Designing a minibinder against a DjlA N-terminal domain

The target was a protein from Gammaproteobacteria annotated as containing the N-terminal domain of the co-chaperone DjlA.

Target sequence: MIASSLKSILKIFDERPSSDKEVQDLFNETVLMTLSRATSVDSNIHPVEVGIARQIVEELTGQDVTDRDIRVASSSAIYEVGSLSRYLNAVSSSLSLDRKLELVNGLAKVINADERITEREVFFFNMVVSDLNLRASDLCGLSQTQSF

The site lay toward its C-terminal end, across several helices and their adjoining loops. The binder was a helical protein of 90 residues.

Starting binder: SEDLEERLEIIINEIYIAVIANRGNPESIEEIVRKVLTKNGIPPSFHEYFIRMVEDGELFYFTDDPDDPEYIKYKKKLRELVKDFSEEEQ

Modelled complex:
């Protein structure tokens, strides 16, 4: 019920998170919304991607999540590309760089799960990166000084 | 050609996603890149170009802002690669 309305979710951003718990809750919601949407980007829900999405959501959030939870979230109208893009852009200032990289790393794992990356998945990945205000250097570890 | 450029651009983005997916894993950048290129039918003689692009820390813009200097630099390298492919795929 709570995740059925983007306005309800965006209400959180009118009252900037003021505690570690609120920031964690925001991150947990962002992870679920983004990774679930990734499983349905190419119109075919792939069981391997759903399983990996569930696993990564649990790893990042500590929440017990089922394959059904992923499938229900992935078909929600509030996860339509325009709505998710606006949500990610609004969330960006509240998430640390490390949290953003965890999310993007998880997203990459979902997309790469069956070792076949589609053009639609590439565009979705790029949208997420852009909406979180990340640069390519942030993603490839250049910000971690991984020079050779 | 335009079709080849678009295909190579998608493959380059696939490489970056695969590298990010394996962040923290022991698999080297070279191993990841070669796996992706092999899956996409890229001849082994060209694998070194892609490995160098990734290892040298070249910035890949995931947008196509035509005025960004890093995007312009990336597109120039991509077009050079397309030229080399066209010459060898006689």

All structures and outcomes here came from computer models of the complex, not from measurements. A script chose the edits, applying each set to the current lead, the best design up to that point. Residues numbered above 100 below belong to the target, and the rest to the binder.

Trial 1. Methionine went in place of Ile17, which touched Ala108, Ile117, Val122 and Phe125, and tyrosine in place of Ala21, which touched Ala108, Lys109 and Asn112. The pair was predicted to destabilize the complex and was dropped. Both new side chains made contacts, but the binder shifted and Ile20 left Ala108, perhaps because the first helix sat too close to accommodate them.

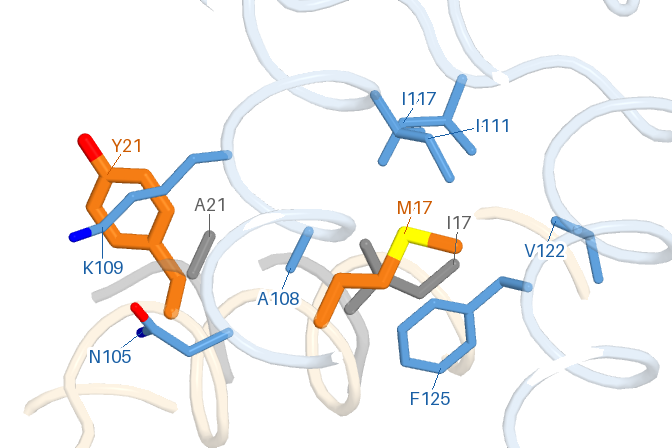
Methionine at 17 and tyrosine at 21 near Ala108, Lys109 and Phe125, with old side chains gray, new ones orange and target residues blue. Dashes in these pictures mark polar contacts in a single prediction; the text follows the consensus of the predictions, so the two can differ.

Trial 2. Glutamate went in place of Arg23, a loop residue grazing Asn105 and Gln144, with arginine in place of Glu55 and proline in place of Asp64, neither in steady contact. Predicted to stabilize the complex, this design became the current lead. The binder shifted, Glu23 formed a salt bridge with Lys109, and Phe60 met Ala136 and Leu139. Reversing the charge near a lysine plausibly helped, though that edit was not tested alone.

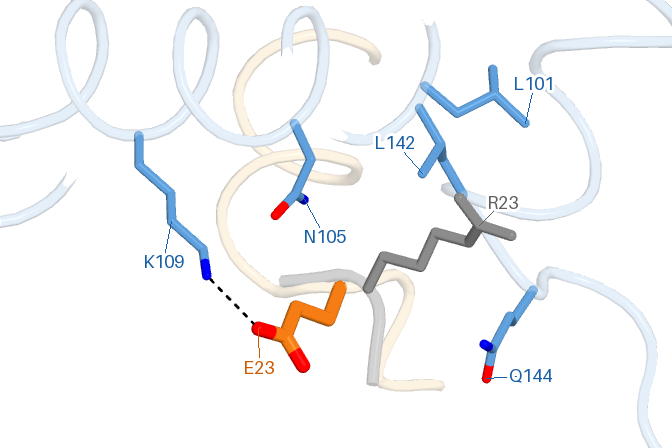
Glutamate in place of Arg23, near Asn105, Lys109 and Gln144.

Trial 3. This trial put threonine in place of Ile10, which rested on Glu119 and Phe123, and histidine in place of Asn25, which had no steady partner. The model predicted strong destabilization, so the lead stayed. Thr10 only brushed Glu119, His25 made little contact, and the binder moved. A small polar residue probably covered Phe123 less well than isoleucine.

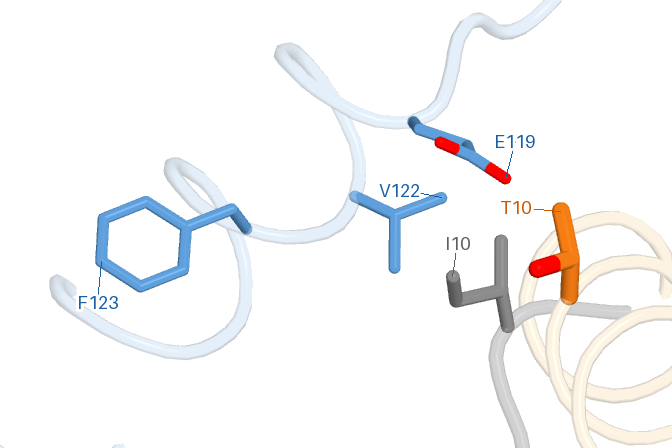
Threonine in place of Ile10, with Glu119, Val122 and Phe123.

Trial 4. Isoleucine went in place of Ala21, beside Ala108, Lys109 and Asn112, and glutamine in place of Lys35, a salt-bridge partner of Glu115. The edits were predicted to destabilize the complex severely and were discarded. No reliable binding arrangement emerged, leaving crowding at 21 and the lost charge at 35 as possible causes.

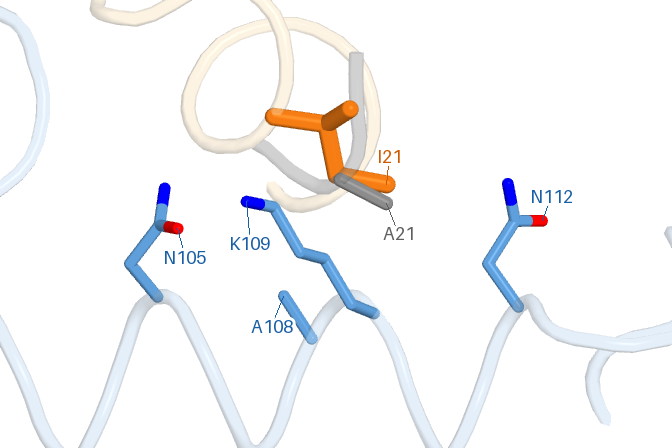
Isoleucine in place of Ala21, with Ala108, Lys109 and Asn112.

Trial 5. Lysine went in place of Glu14, which lay against Ile117, and leucine in place of Val19, which touched Ser143. Together they were predicted to stabilize the complex, giving a new lead. Lys14 reached Val122 and hydrogen-bonded to the Ile117 backbone, which a charged glutamate cannot do with a carbonyl. Leu19 simply kept Ser143, making lysine the likelier contributor. Glu23 meanwhile traded its salt bridge for contact with Leu142.

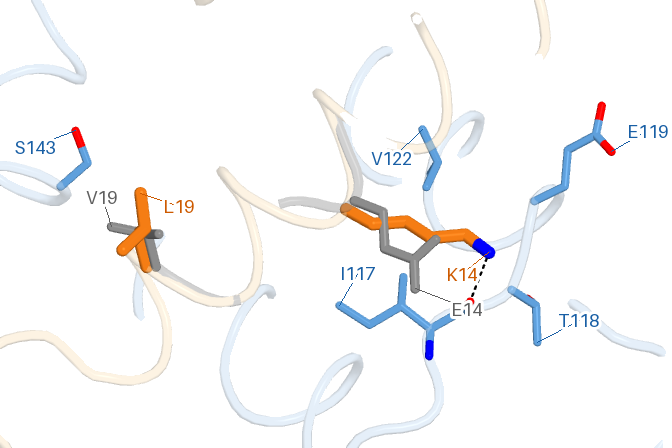
Lysine at 14 and leucine at 19, with Ile117, Val122 and Ser143.

Trial 6. Leucine went in place of Ile20, and threonine in place of both Ala21 and Glu23. Ile20 had touched Asn105, Ala108, Phe125, Leu142 and Ser143, Ala21 its usual three neighbours, and Glu23 Leu142. Destabilization was predicted, and the edits were set aside. Thr21 gained a hydrogen bond to Asn112, but Leu20 lost Asn105 and Ser143, and Thr23 scarcely reached the target. Those losses may have outweighed the new bond.

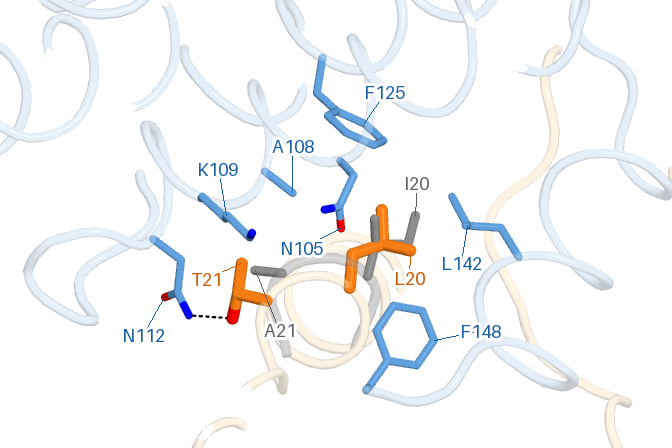
Leucine at 20 and threonine at 21, with Asn105, Ala108, Asn112 and Phe125.

Trial 7. Glycine went in place of Ala21, removing the methyl that met Ala108, Lys109 and Asn112, and lysine in place of Ile29, which had no steady contact. Predicted stability was essentially unchanged, and the lead stood. Lys29 engaged the target's tail from Gln146 to Phe148, and Ile51 and Val54 also met Phe148. Gly21 hardly touched its neighbours, so gain and loss may have cancelled.

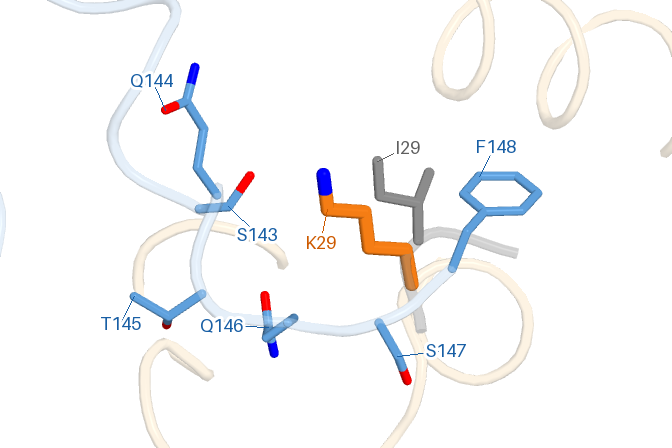
Lysine in place of Ile29, beside Gln146, Ser147 and Phe148.

Trial 8. Lysine in place of Ile29 returned, with valine in place of Leu59 and asparagine in place of Pro66. None of the old residues held the target steadily. This combination was predicted to stabilize the complex and took the lead. Lys29 lay along Gln146 and Phe148 and hydrogen-bonded to the backbones of Ser143 and Ser147, while Glu23 bonded to Thr145. Securing the tail seemed the likely benefit, although Val59 and Asn66, both out of contact, could have acted indirectly.

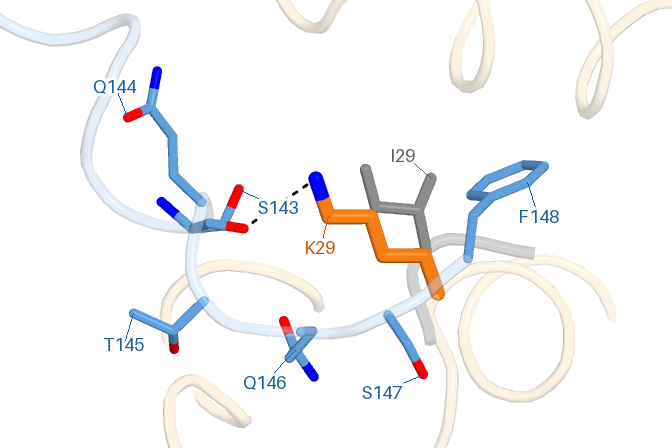
Lysine in place of Ile29, with Ser143, Gln146, Ser147 and Phe148.

Trial 9. Lysine went in place of Glu27, which sat near the like-charged Glu115 and made a backbone hydrogen bond to Gln146. Alanine went in place of Val82, which had no steady partner. The prediction was a destabilized complex, so neither was kept. Lys27 did pair with Glu115, but the Gln146 bond disappeared and Glu23 lost part of its hold on the tail, apparently too high a price.

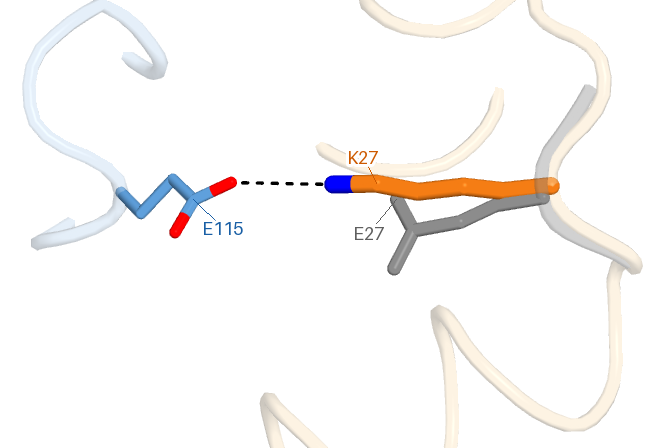
Lysine in place of Glu27, beside Glu115.

Trial 10. Arginine went in place of Glu23, which held Ser143 and Thr145, and leucine in place of Lys29, which held Ser143 and Gln146 through Phe148. These edits were predicted to destabilize the complex and were dropped. The binder shifted, Arg23 moved to Gly141 and Leu142, and Leu29 made no steady contact. Ile51 and Val54 lost Phe148 too, suggesting that the tail had been released.

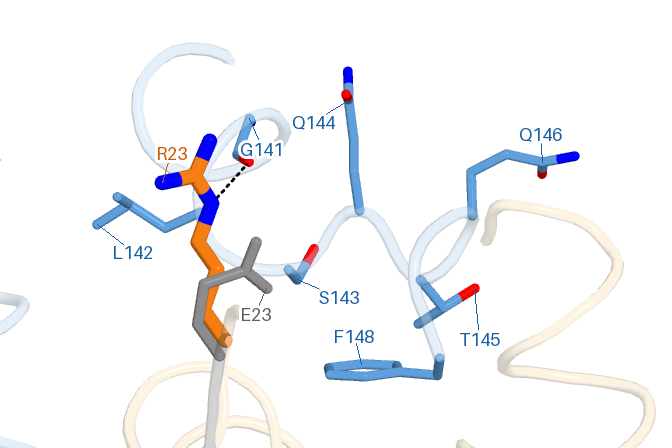
Arginine in place of Glu23, with Gly141, Leu142 and Thr145.

Trial 11. Glycine in place of Ala21, next to Ala108, Lys109 and Asn112, came with valine in place of Asp65 and glutamate in place of Asp67. Asp65 had formed a salt bridge with Arg135, which Asp67 grazed. The set was predicted to destabilize the complex, leaving the lead unchanged. Gly21 made only faint contact and both loop positions lost Arg135. With nothing gained at these three positions, the combined losses offered a plausible explanation.

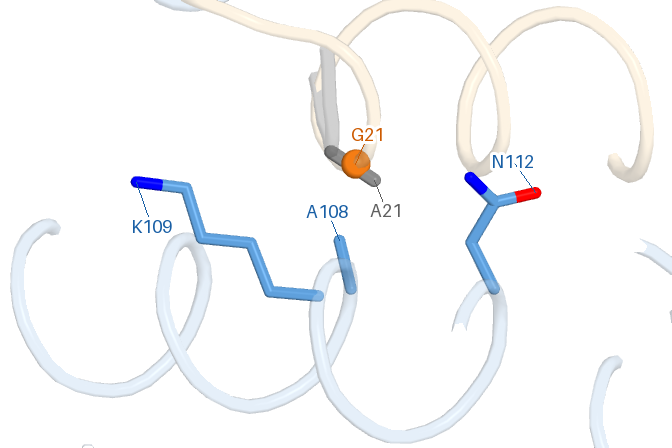
Glycine in place of Ala21, facing Ala108, Lys109 and Asn112.

Trial 12. Glycine in place of Ala21, at the same three neighbours, was paired with arginine in place of Lys39, which gripped Glu115 by a salt bridge and a backbone hydrogen bond. The complex was predicted to be about as stable as before, and the lead remained. Arg39 reproduced both interactions, suggesting that either positive residue could serve. Gly21 again gave up contact, while Val59 picked up Ala136, Leu139 and Cys140.

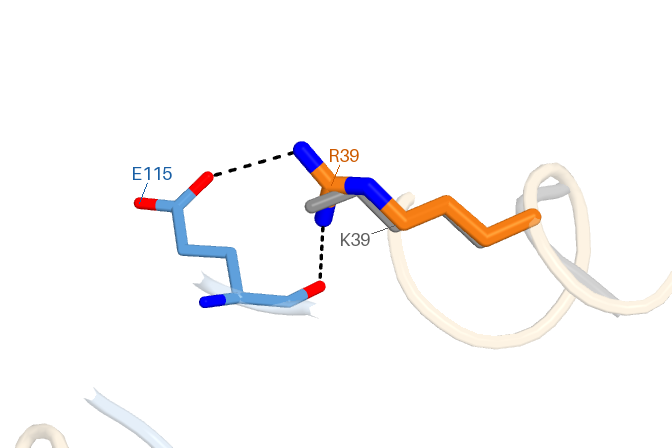
Arginine in place of Lys39, beside Glu115.

Trial 13. Glutamine went in place of both Glu30, which brushed Phe148, and Ile51, which rested on it. Predicted stability hardly moved, so the edits were not adopted. Both glutamines lay against Phe148, hinting that this terminal ring accepted varied neighbours.

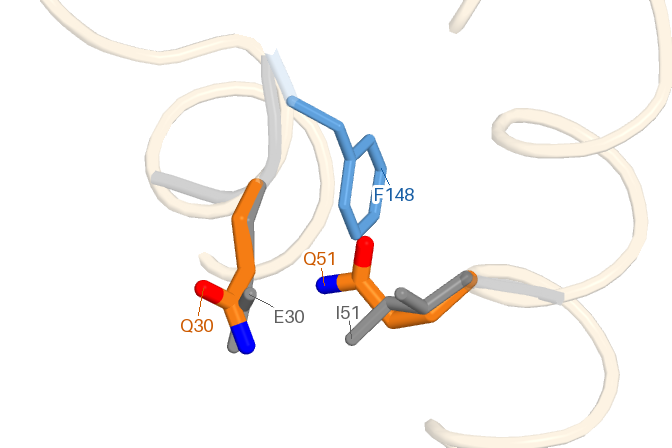
Glutamine at 30 and 51, with Phe148.

Trial 14. Leucine went in place of Thr63, which grazed Ser130, and valine in place of Asp65, the partner of Arg135. The pair was predicted to stabilize the complex and became the current lead. Leu63 settled against Asn126, Val129, Arg135 and Leu139, and Tyr16 gained a hydrogen bond to Asn126. Val65 made no steady contact and had also appeared in the destabilizing trial 11, so leucine covering this partly hydrophobic patch was the likelier cause.

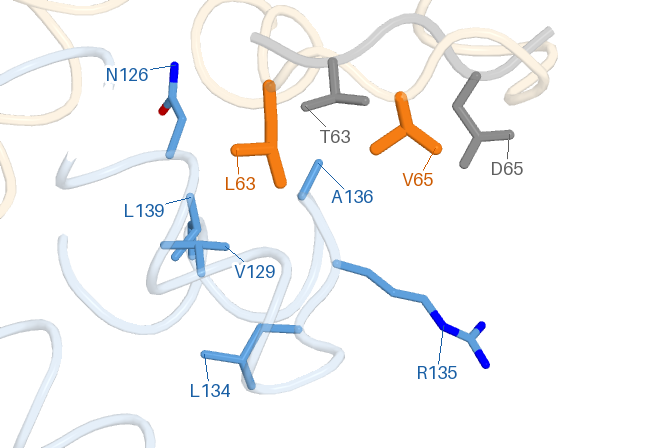
Leucine at 63 and valine at 65 near Asn126, Val129, Arg135 and Leu139, with the old binder laid onto the new pose.

Trial 15. Tyrosine went in place of Ile10, which covered Glu119, Val122 and Phe123, and tryptophan in place of Gly57, a loop residue skimming Cys140. A large destabilization was predicted, and both were rejected. Tyr10 missed Phe123, as threonine had, and Asn13 and Tyr16 lost their bonds to Asn126. Trp57 found no steady partner and may have strained a loop that relied on glycine's flexibility.

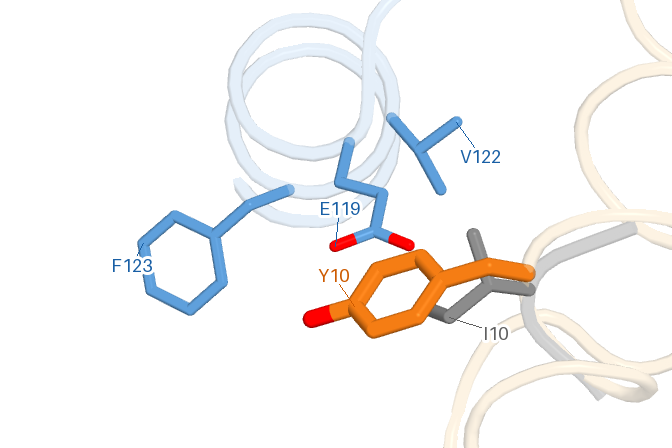
Tyrosine in place of Ile10, with Glu119, Val122 and Phe123.

Trial 16. Phenylalanine went in place of Glu23, which engaged Leu142 through Thr145, tryptophan in place of Glu30, which brushed Phe148, and serine in place of Phe60, which covered Leu139, Cys140 and Ser143. The trio was predicted to destabilize the complex and was not kept. Phe23 touched the tail without hydrogen bonds, Trp30 made no steady contact, and Ser60 bonded to the Ala136 backbone but covered only Leu139. Lost tail bonds and lost hydrophobic cover probably both mattered.

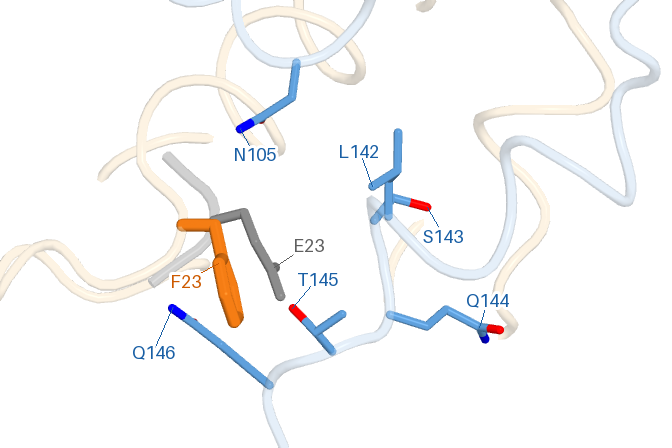
Phenylalanine in place of Glu23, with Leu142, Thr145 and Gln146.

Trial 17. Phenylalanine went in place of Ile17, which sat among Ala108, Ile117, Val122 and Phe125, with tyrosine in place of Glu23 and methionine in place of Lys29, both tail contacts. The edits were predicted to destabilize the complex sharply and were discarded. The model found no dependable placement for the binder, so crowding at 17 and release of the tail remained conjectures.

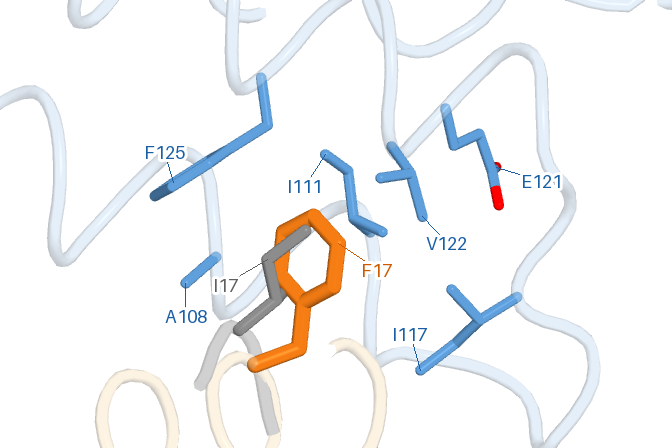
Phenylalanine in place of Ile17, among Ala108, Ile117, Val122 and Phe125.

The best design came from trial 14 and carried the edits of trials 2, 5, 8 and 14. Its interface was modelled confidently, and its complex was predicted to be far more stable than the starting one.

Final binder: SEDLEERLEIIINKIYIALIANEGNPESKEEIVRKVLTKNGIPPSFHEYFIRMVRDGEVFYFLPVNDDPEYIKYKKKLRELVKDFSEEEQ

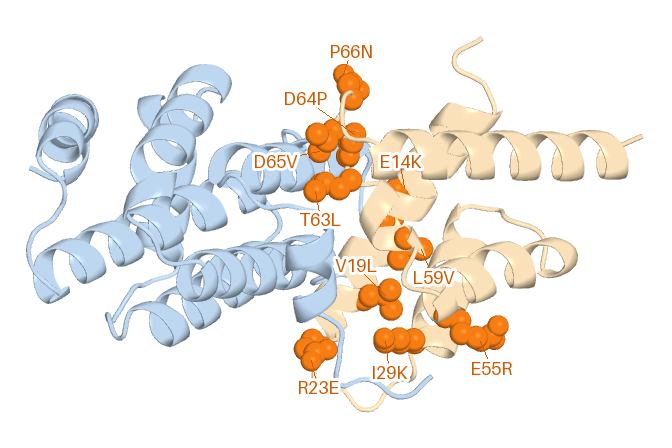
The final complex, with the target pale blue, the binder pale orange and side chains that differ from the start as orange spheres.

The predictions favored a close-fitting first helix, with branched hydrophobic residues at 10, 17 and 20 against the surface around Ala108, Val122, Phe123 and Leu142, and a small residue at 21. They also favored hydrophobic cover from Phe60 and Leu63 around Leu139. Polar contacts completed the interface: Lys14 at the Ile117 backbone, Asn13 and Tyr16 at Asn126, positive residues at 35 and 39 by Glu115, and Glu23 and Lys29 along the tail.

Edits always came in groups, so individual preferences were inferred. Within that limit, the predictions argued against aromatic residues at 10 and 17, threonine at 10, anything larger than alanine at 21, and giving up the tail's hydrogen bonds, even in exchange for a salt bridge.